Nanobody design review: ribonuclease VapC from Halobacteriales

Target sequence: MLFLDTSAILAYKRDESDAVSYLDDNEPWFTSTICIYEFVNGAMWRDDISAHVARQSIGGVRSIDLSETVAMEAARIQNELRHGGDEMSVRDLLIAATARSTGAELVVADEDFETEYLTDLMTVTNLRN

Starting nanobody, numbered sequentially along the chain: QVQLVESGGGLVQPGGSLRLSCVASGFTFGVLTINWFRQAPGKEREFVAGVIFLHPITYYADSVKGRFTVSRDDAKNTVYLQMNSLKPEDTGVYYCKRDPTKKKDALWGQGTQVTVSS

This is the structural model for those sequences.
């Protein structure tokens, strides 16, 4: 059971071997509505397609809403990080919080995503490490 | 000791129904996720359906959507899989799995056999 950052979705769509191998072995797949926006917006611009067509191209990925449950989880994670002298950006924090609220493994494919802050708090994998 | 135990499998004719149970002991489902998987002879294990408790949401593989329903009874620490309109291709061993928030703490049940024969 995986929770995909936008970078992991894009790596899979580009047929990158590490992403394809990892995701194919670990269904079901989830993502944040933030990541749905990022993917759909980018695909609409790049490929000149409708939002609906873009969304259906990743129909195998289920989205999790930004609920009050997620907001409360984000506040808890940021508080835990601040006690260790760390802080995440709001975007990365909300994605991590959504993933932790599902119990799924967070998967990213982005060297700039600060996954080392999260390894003691949740299950996370960066395909670029 | 933590464990999951599946029950309710059996032999059923096409178009029939079964209800599977997944009973947890040694833990509660409250912040966890339960997924159902199945394995047909000579095939790889495949995802069937699941529930994320905290939201809550239920979700289904396309092959079972509209026919199968996941439900829970928190008082009995049990997740159910209601299987309706069963087909021969639904035959296999059904497993429930706990997906924890920390890696490598995944827990599988022993499985229950479902056979749909014409």

Every structure here, and every gain, loss or tie in binding, is a computed estimate rather than a measurement.

Candidate 1. Predicted effect on affinity, Y59→F: detrimental. In the binder's CDR2, Y59 lies against target P28, F30 and R62. Phenylalanine keeps the ring contacts with P28 and F30 but no longer reaches R62, and binder K103 stops packing against target T123. Only a hydroxyl has been removed, which suggests that tyrosine's polar tip suits the arginine at the edge of this otherwise nonpolar patch. The starting design remains the template.

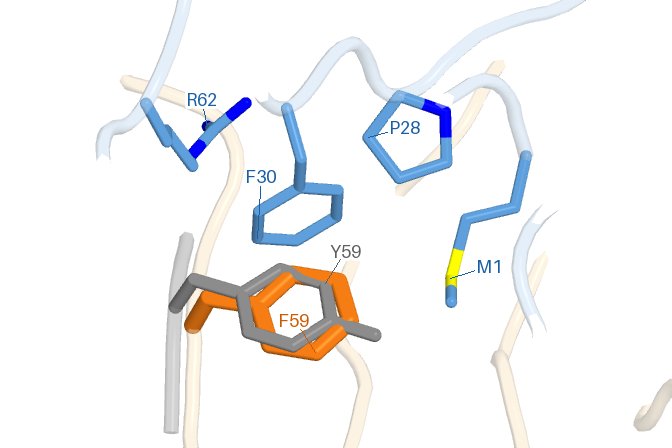
Y59→F near target P28, F30 and R62, with the old side chain in gray, the new one in orange and target residues in blue. The close-ups each come from a single predicted structure, whose polar contacts are dashed; a bond that most other predictions lack is treated as absent in the text.

Candidate 2. If the binder takes on Y59→W, its engagement with the target will likely be severely impaired. Tryptophan is still aromatic, but the model finds no reliable placement for this variant, so there are no new contacts to compare. The larger double ring may not fit where tyrosine meets target P28, F30 and R62. Y59 stays.

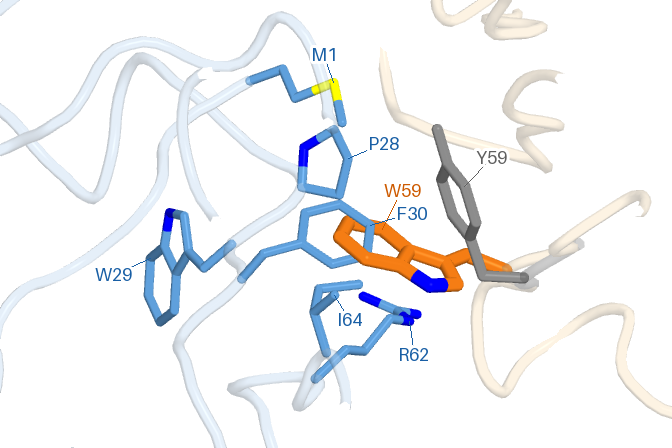
Y59→W, overlaid on the template's pose, near target P28, F30 and R62.

Candidate 3. For the P100→T variant, the interface with the target is predicted to bind better. This CDR3 residue only grazes target G103, as either proline or threonine, so the contacts do not explain the gain. One possibility lies in the main chain: replacing proline frees a backbone NH and relaxes a constraint on the loop's shape. The candidate becomes the template.

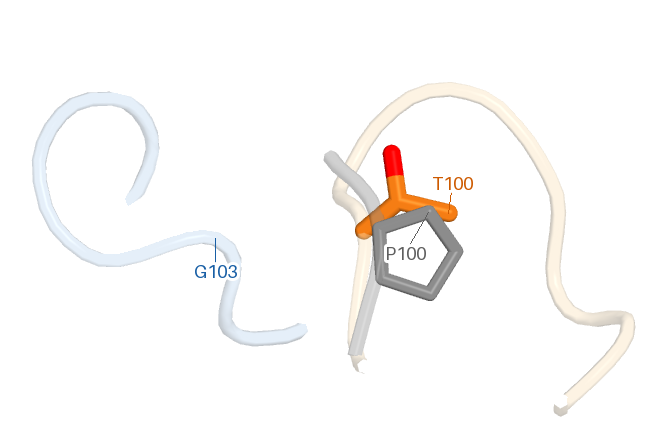
P100→T beside target G103.

Candidate 4. If L54→R goes ahead, the template is expected to be by far the better binder of the target. L54, in CDR2, rests against S101 on a target helix, and with arginine there the complex cannot be modelled with confidence. A long, charged side chain is plausibly a poor substitute at a spot where a nonpolar one lies close to the surface. L54 stays.

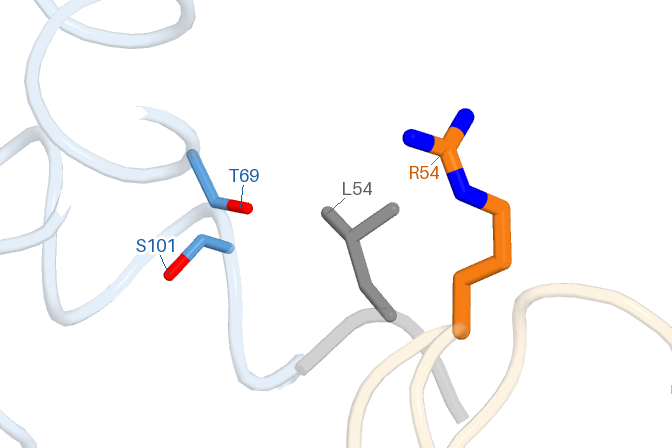
L54→R, overlaid on the template's pose, near target T69 and S101.

Candidate 5. Predicted effect on affinity, I52→T: strongly detrimental. The binder's I52, also in CDR2, packs against target M1, F30 and T102, bridging a loop, a strand and a helix. The threonine variant yields no dependable pose. Threonine keeps isoleucine's branching but is shorter and carries a hydroxyl, so it probably underfills this largely hydrophobic site while bringing a polar group into it. The change is dropped.

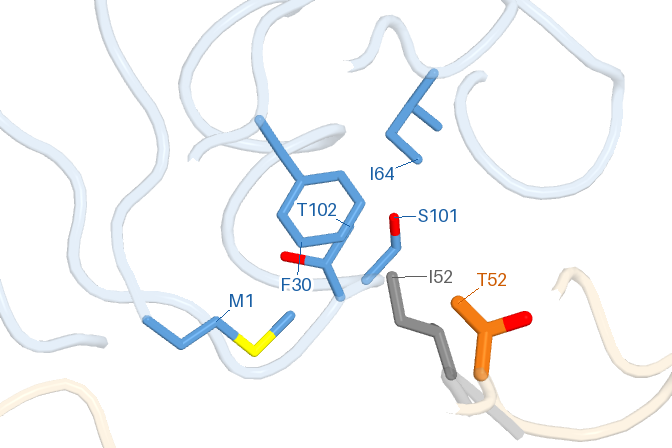
I52→T, overlaid on the template's pose, near target M1, F30 and T102.

Candidate 6. If the binder takes on T101→A, its engagement with the target will likely be enhanced. In CDR3, T101 packs against target R100 and hydrogen-bonds through its backbone to target T123. Alanine keeps the R100 contact and the main-chain pairing with T123, though a further backbone hydrogen bond to that residue goes. Elsewhere, binder F47 picks up contact with target E27, and binder K102 with target L121. The position seems to work mainly through its backbone, and a smaller side chain may let the loop settle more comfortably. A101 joins T100 in the template.

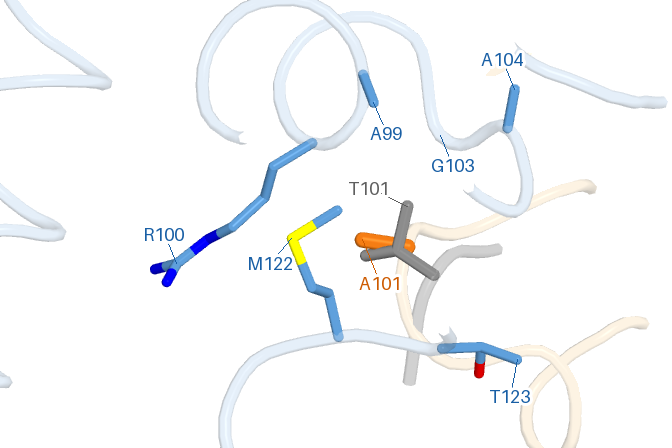
T101→A near target R100, G103, M122 and T123.

Candidate 7. For the T33→A variant, the interface with the target is predicted to bind better. T33, in CDR1, touches target M1 and hydrogen-bonds to the backbone of target T102. Alanine keeps the M1 contact and gives up the bond, but other contacts appear: binder V31 meets target S101, binder A101 pairs its backbone with target G103, and binder K103 hydrogen-bonds to target Y22. Trimming the side chain may allow a closer fit across the interface that is worth more than the lost bond. The template now carries A33, T100 and A101.

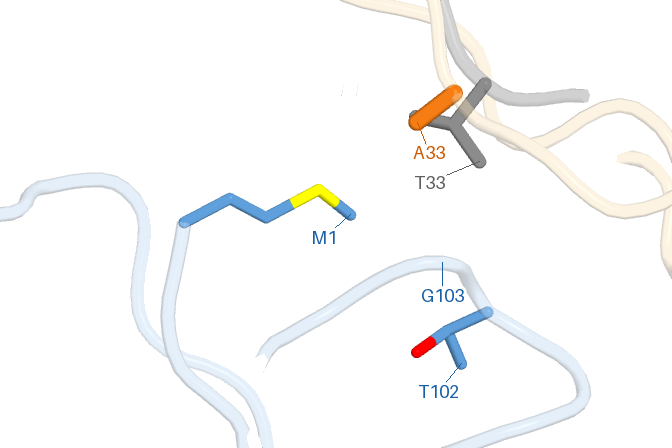
T33→A near target M1, T102 and G103.

Candidate 8. If Y59→M goes ahead, the template is expected to remain a much better binder of the target. Methionine keeps target F30 and reaches M1, but leaves P28 and R62. Target R62 loses its hydrogen bond to the backbone of binder Y60 and instead engages binder I57 and T58, while the backbone bond between binder T100 and target G103 disappears. A flexible nonpolar chain apparently cannot hold this region in the arrangement that the flat ring supports. Y59 stays.

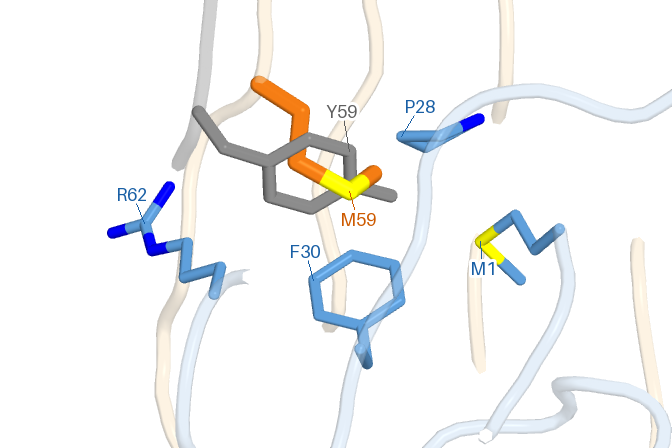
Y59→M near target M1, P28, F30 and R62.

Candidate 9. Effect on affinity, D99→Y: essentially none expected. D99, in CDR3, packs against target M1. Tyrosine does the same and extends to target G103, and binder L32 gains contacts with target T102 and G103. In exchange, binder V31 leaves target S101, binder L54 leaves target T69, and binder T100 loses its backbone bond to target G103. The new packing seems to offset the losses and no more, so the template keeps D99.

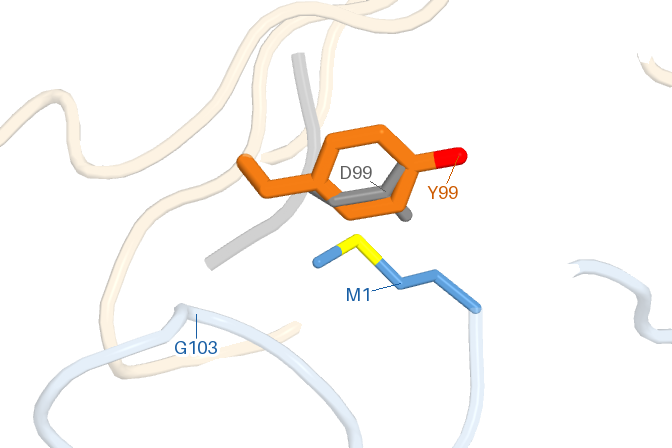
D99→Y near target M1 and G103.

Candidate 10. If the binder takes on Y59→R, its engagement with the target will likely be greatly impaired. No trustworthy complex emerges for this variant. Arginine would remove the ring that covers target P28 and F30 and put a positive charge near target R62, and either could be responsible. Taken with phenylalanine, tryptophan and methionine, this suggests that the site favors tyrosine's particular combination of ring size and polar tip. The template is unchanged.

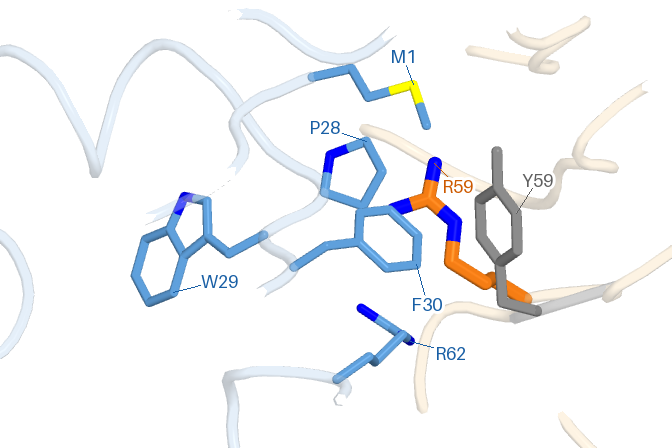
Y59→R, overlaid on the template's pose, near target P28, F30 and R62.

Candidate 11. For the A101→Y variant, the interface with the target is predicted to bind worse. Tyrosine keeps the contact with target R100, adds one with M122 and restores the extra backbone bond to T123 that threonine had. However, the main-chain pairing with target G103 is lost, binder K102 releases both target D120 and L121, and binder V31 leaves target S101. The ring probably gains its own contacts by displacing the loop around it. Alanine, the smallest of the residues tried here, stays.

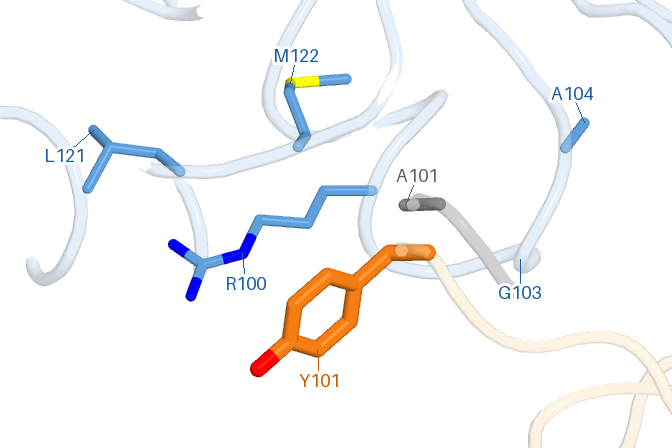
A101→Y near target R100, G103, L121 and M122.

Candidate 12. If V31→I goes ahead, the template is expected to be roughly matched as a binder of the target. Either residue at this CDR1 position rests against target S101, and no other contact changes. The added carbon appears to be tolerated without finding anything new to touch. The template keeps V31.

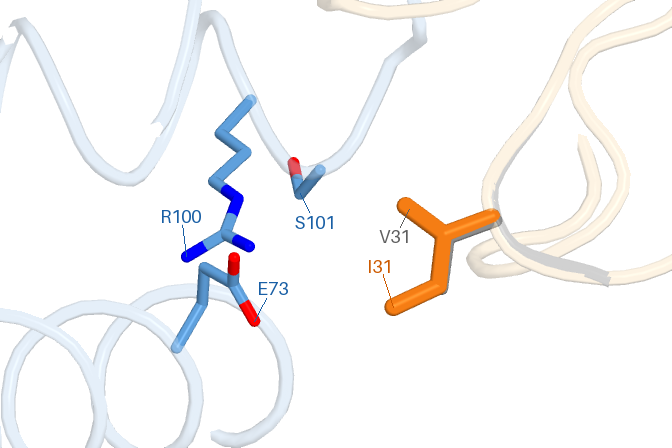
V31→I near target E73, R100 and S101.

Candidate 13. Predicted effect on affinity, I52→S: strongly detrimental. As with threonine, the model cannot settle on a convincing pose. Serine is smaller still and offers little nonpolar surface to target M1, F30 and T102. Both results point to a need for hydrophobic bulk at binder position 52, although they cannot separate the loss of size from the gain in polarity. I52 stays.

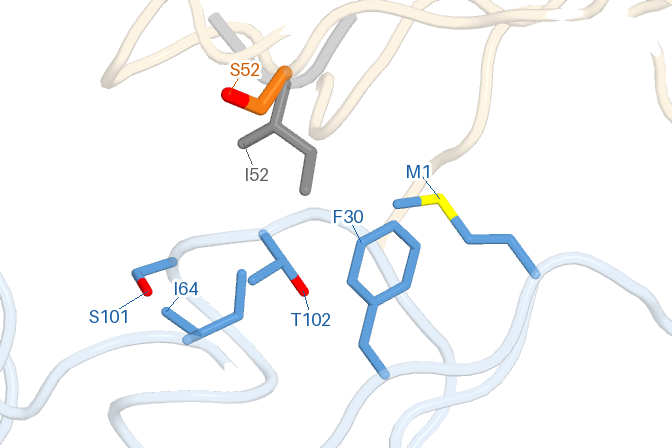
I52→S, overlaid on the template's pose, near target M1, F30 and T102.

Candidate 14. If the binder takes on D99→R, its engagement with the target will likely be impaired. Arginine keeps target M1, packs against target G103 and hydrogen-bonds to its backbone. Binder L32 again reaches target T102 and G103, and binder I57 meets target I64. But binder V31 leaves target S101, and both T100 and A101 of the binder lose their main-chain bonds to target G103. Tyrosine at this position spared the A101 bond and came out level, so the fuller loss of backbone pairing may be the cost here, though the reversed charge could also matter. D99 stays.

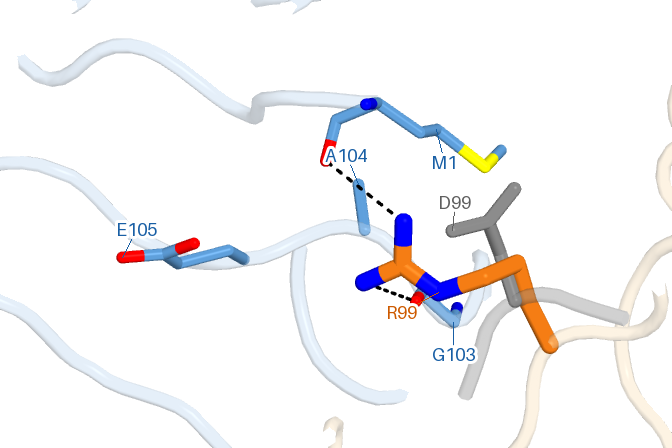
D99→R near target M1, G103 and E105.

Candidate 15. For the L54→F variant, the interface with the target is predicted to bind about the same. In the template, L54 touches target T69 and S101. Phenylalanine keeps both and adds target V70, while binder A101 gains contact with target M122, yet the extra packing brings no clear advantage. Since a ring is accepted here and arginine is not, nonpolar character probably matters more than exact size. The template keeps L54.

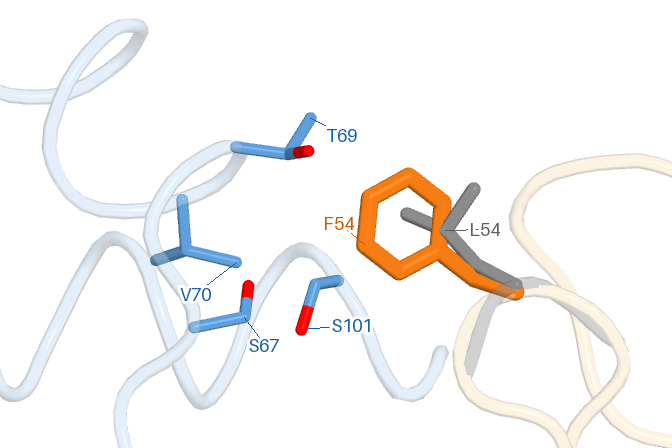
L54→F near target T69, V70 and S101.

The best design overall is candidate 7, which carries T33→A, P100→T and T101→A. Its interface is modelled with confidence, and it is predicted to bind far better than the starting nanobody.

Final sequence: QVQLVESGGGLVQPGGSLRLSCVASGFTFGVLAINWFRQAPGKEREFVAGVIFLHPITYYADSVKGRFTVSRDDAKNTVYLQMNSLKPEDTGVYYCKRDTAKKKDALWGQGTQVTVSS

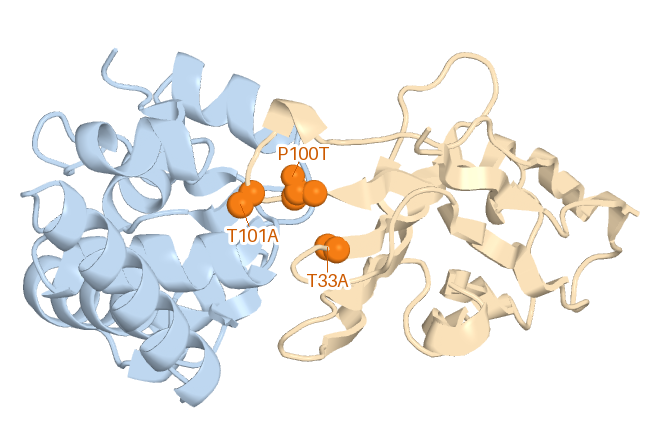
The final complex, with the target in pale blue, the binder in pale orange and the side chains that differ from the start as orange spheres.

Against this target, the predictions favor a binder that keeps its CDR2 anchors. Position 52 wants isoleucine's hydrophobic bulk against target M1, F30 and T102, and position 59 wants tyrosine across target P28, F30 and R62. Position 54 accepts leucine or phenylalanine near target T69 and S101, while position 31, in CDR1, accepts valine or isoleucine. Binder F47, H55 and Y60 add contacts with target E27 and P28, S101, and R62 respectively, but are untested by substitution.

Along the target's G103 and D120 to T123, the predictions favor a close backbone fit, with alanine at binder positions 33 and 101 and threonine over proline at 100. In the final model, binder T100 and A101 pair with target G103, and A101 also with target T123. Binder K102 holds target D120 and L121, and binder K103 reaches target Y22 and T123 and forms a salt bridge with E105. Neither lysine is varied in these candidates, nor is binder E44, which sits near the like-charged target D25.

The changes the predictions disfavor are small polar residues at binder position 52, arginine at 54 or 99, a bulky ring at 101, and every replacement tried for Y59. Larger side chains that add contacts of their own bring no predicted gain here, particularly when they disturb CDR3's backbone pairing with the target.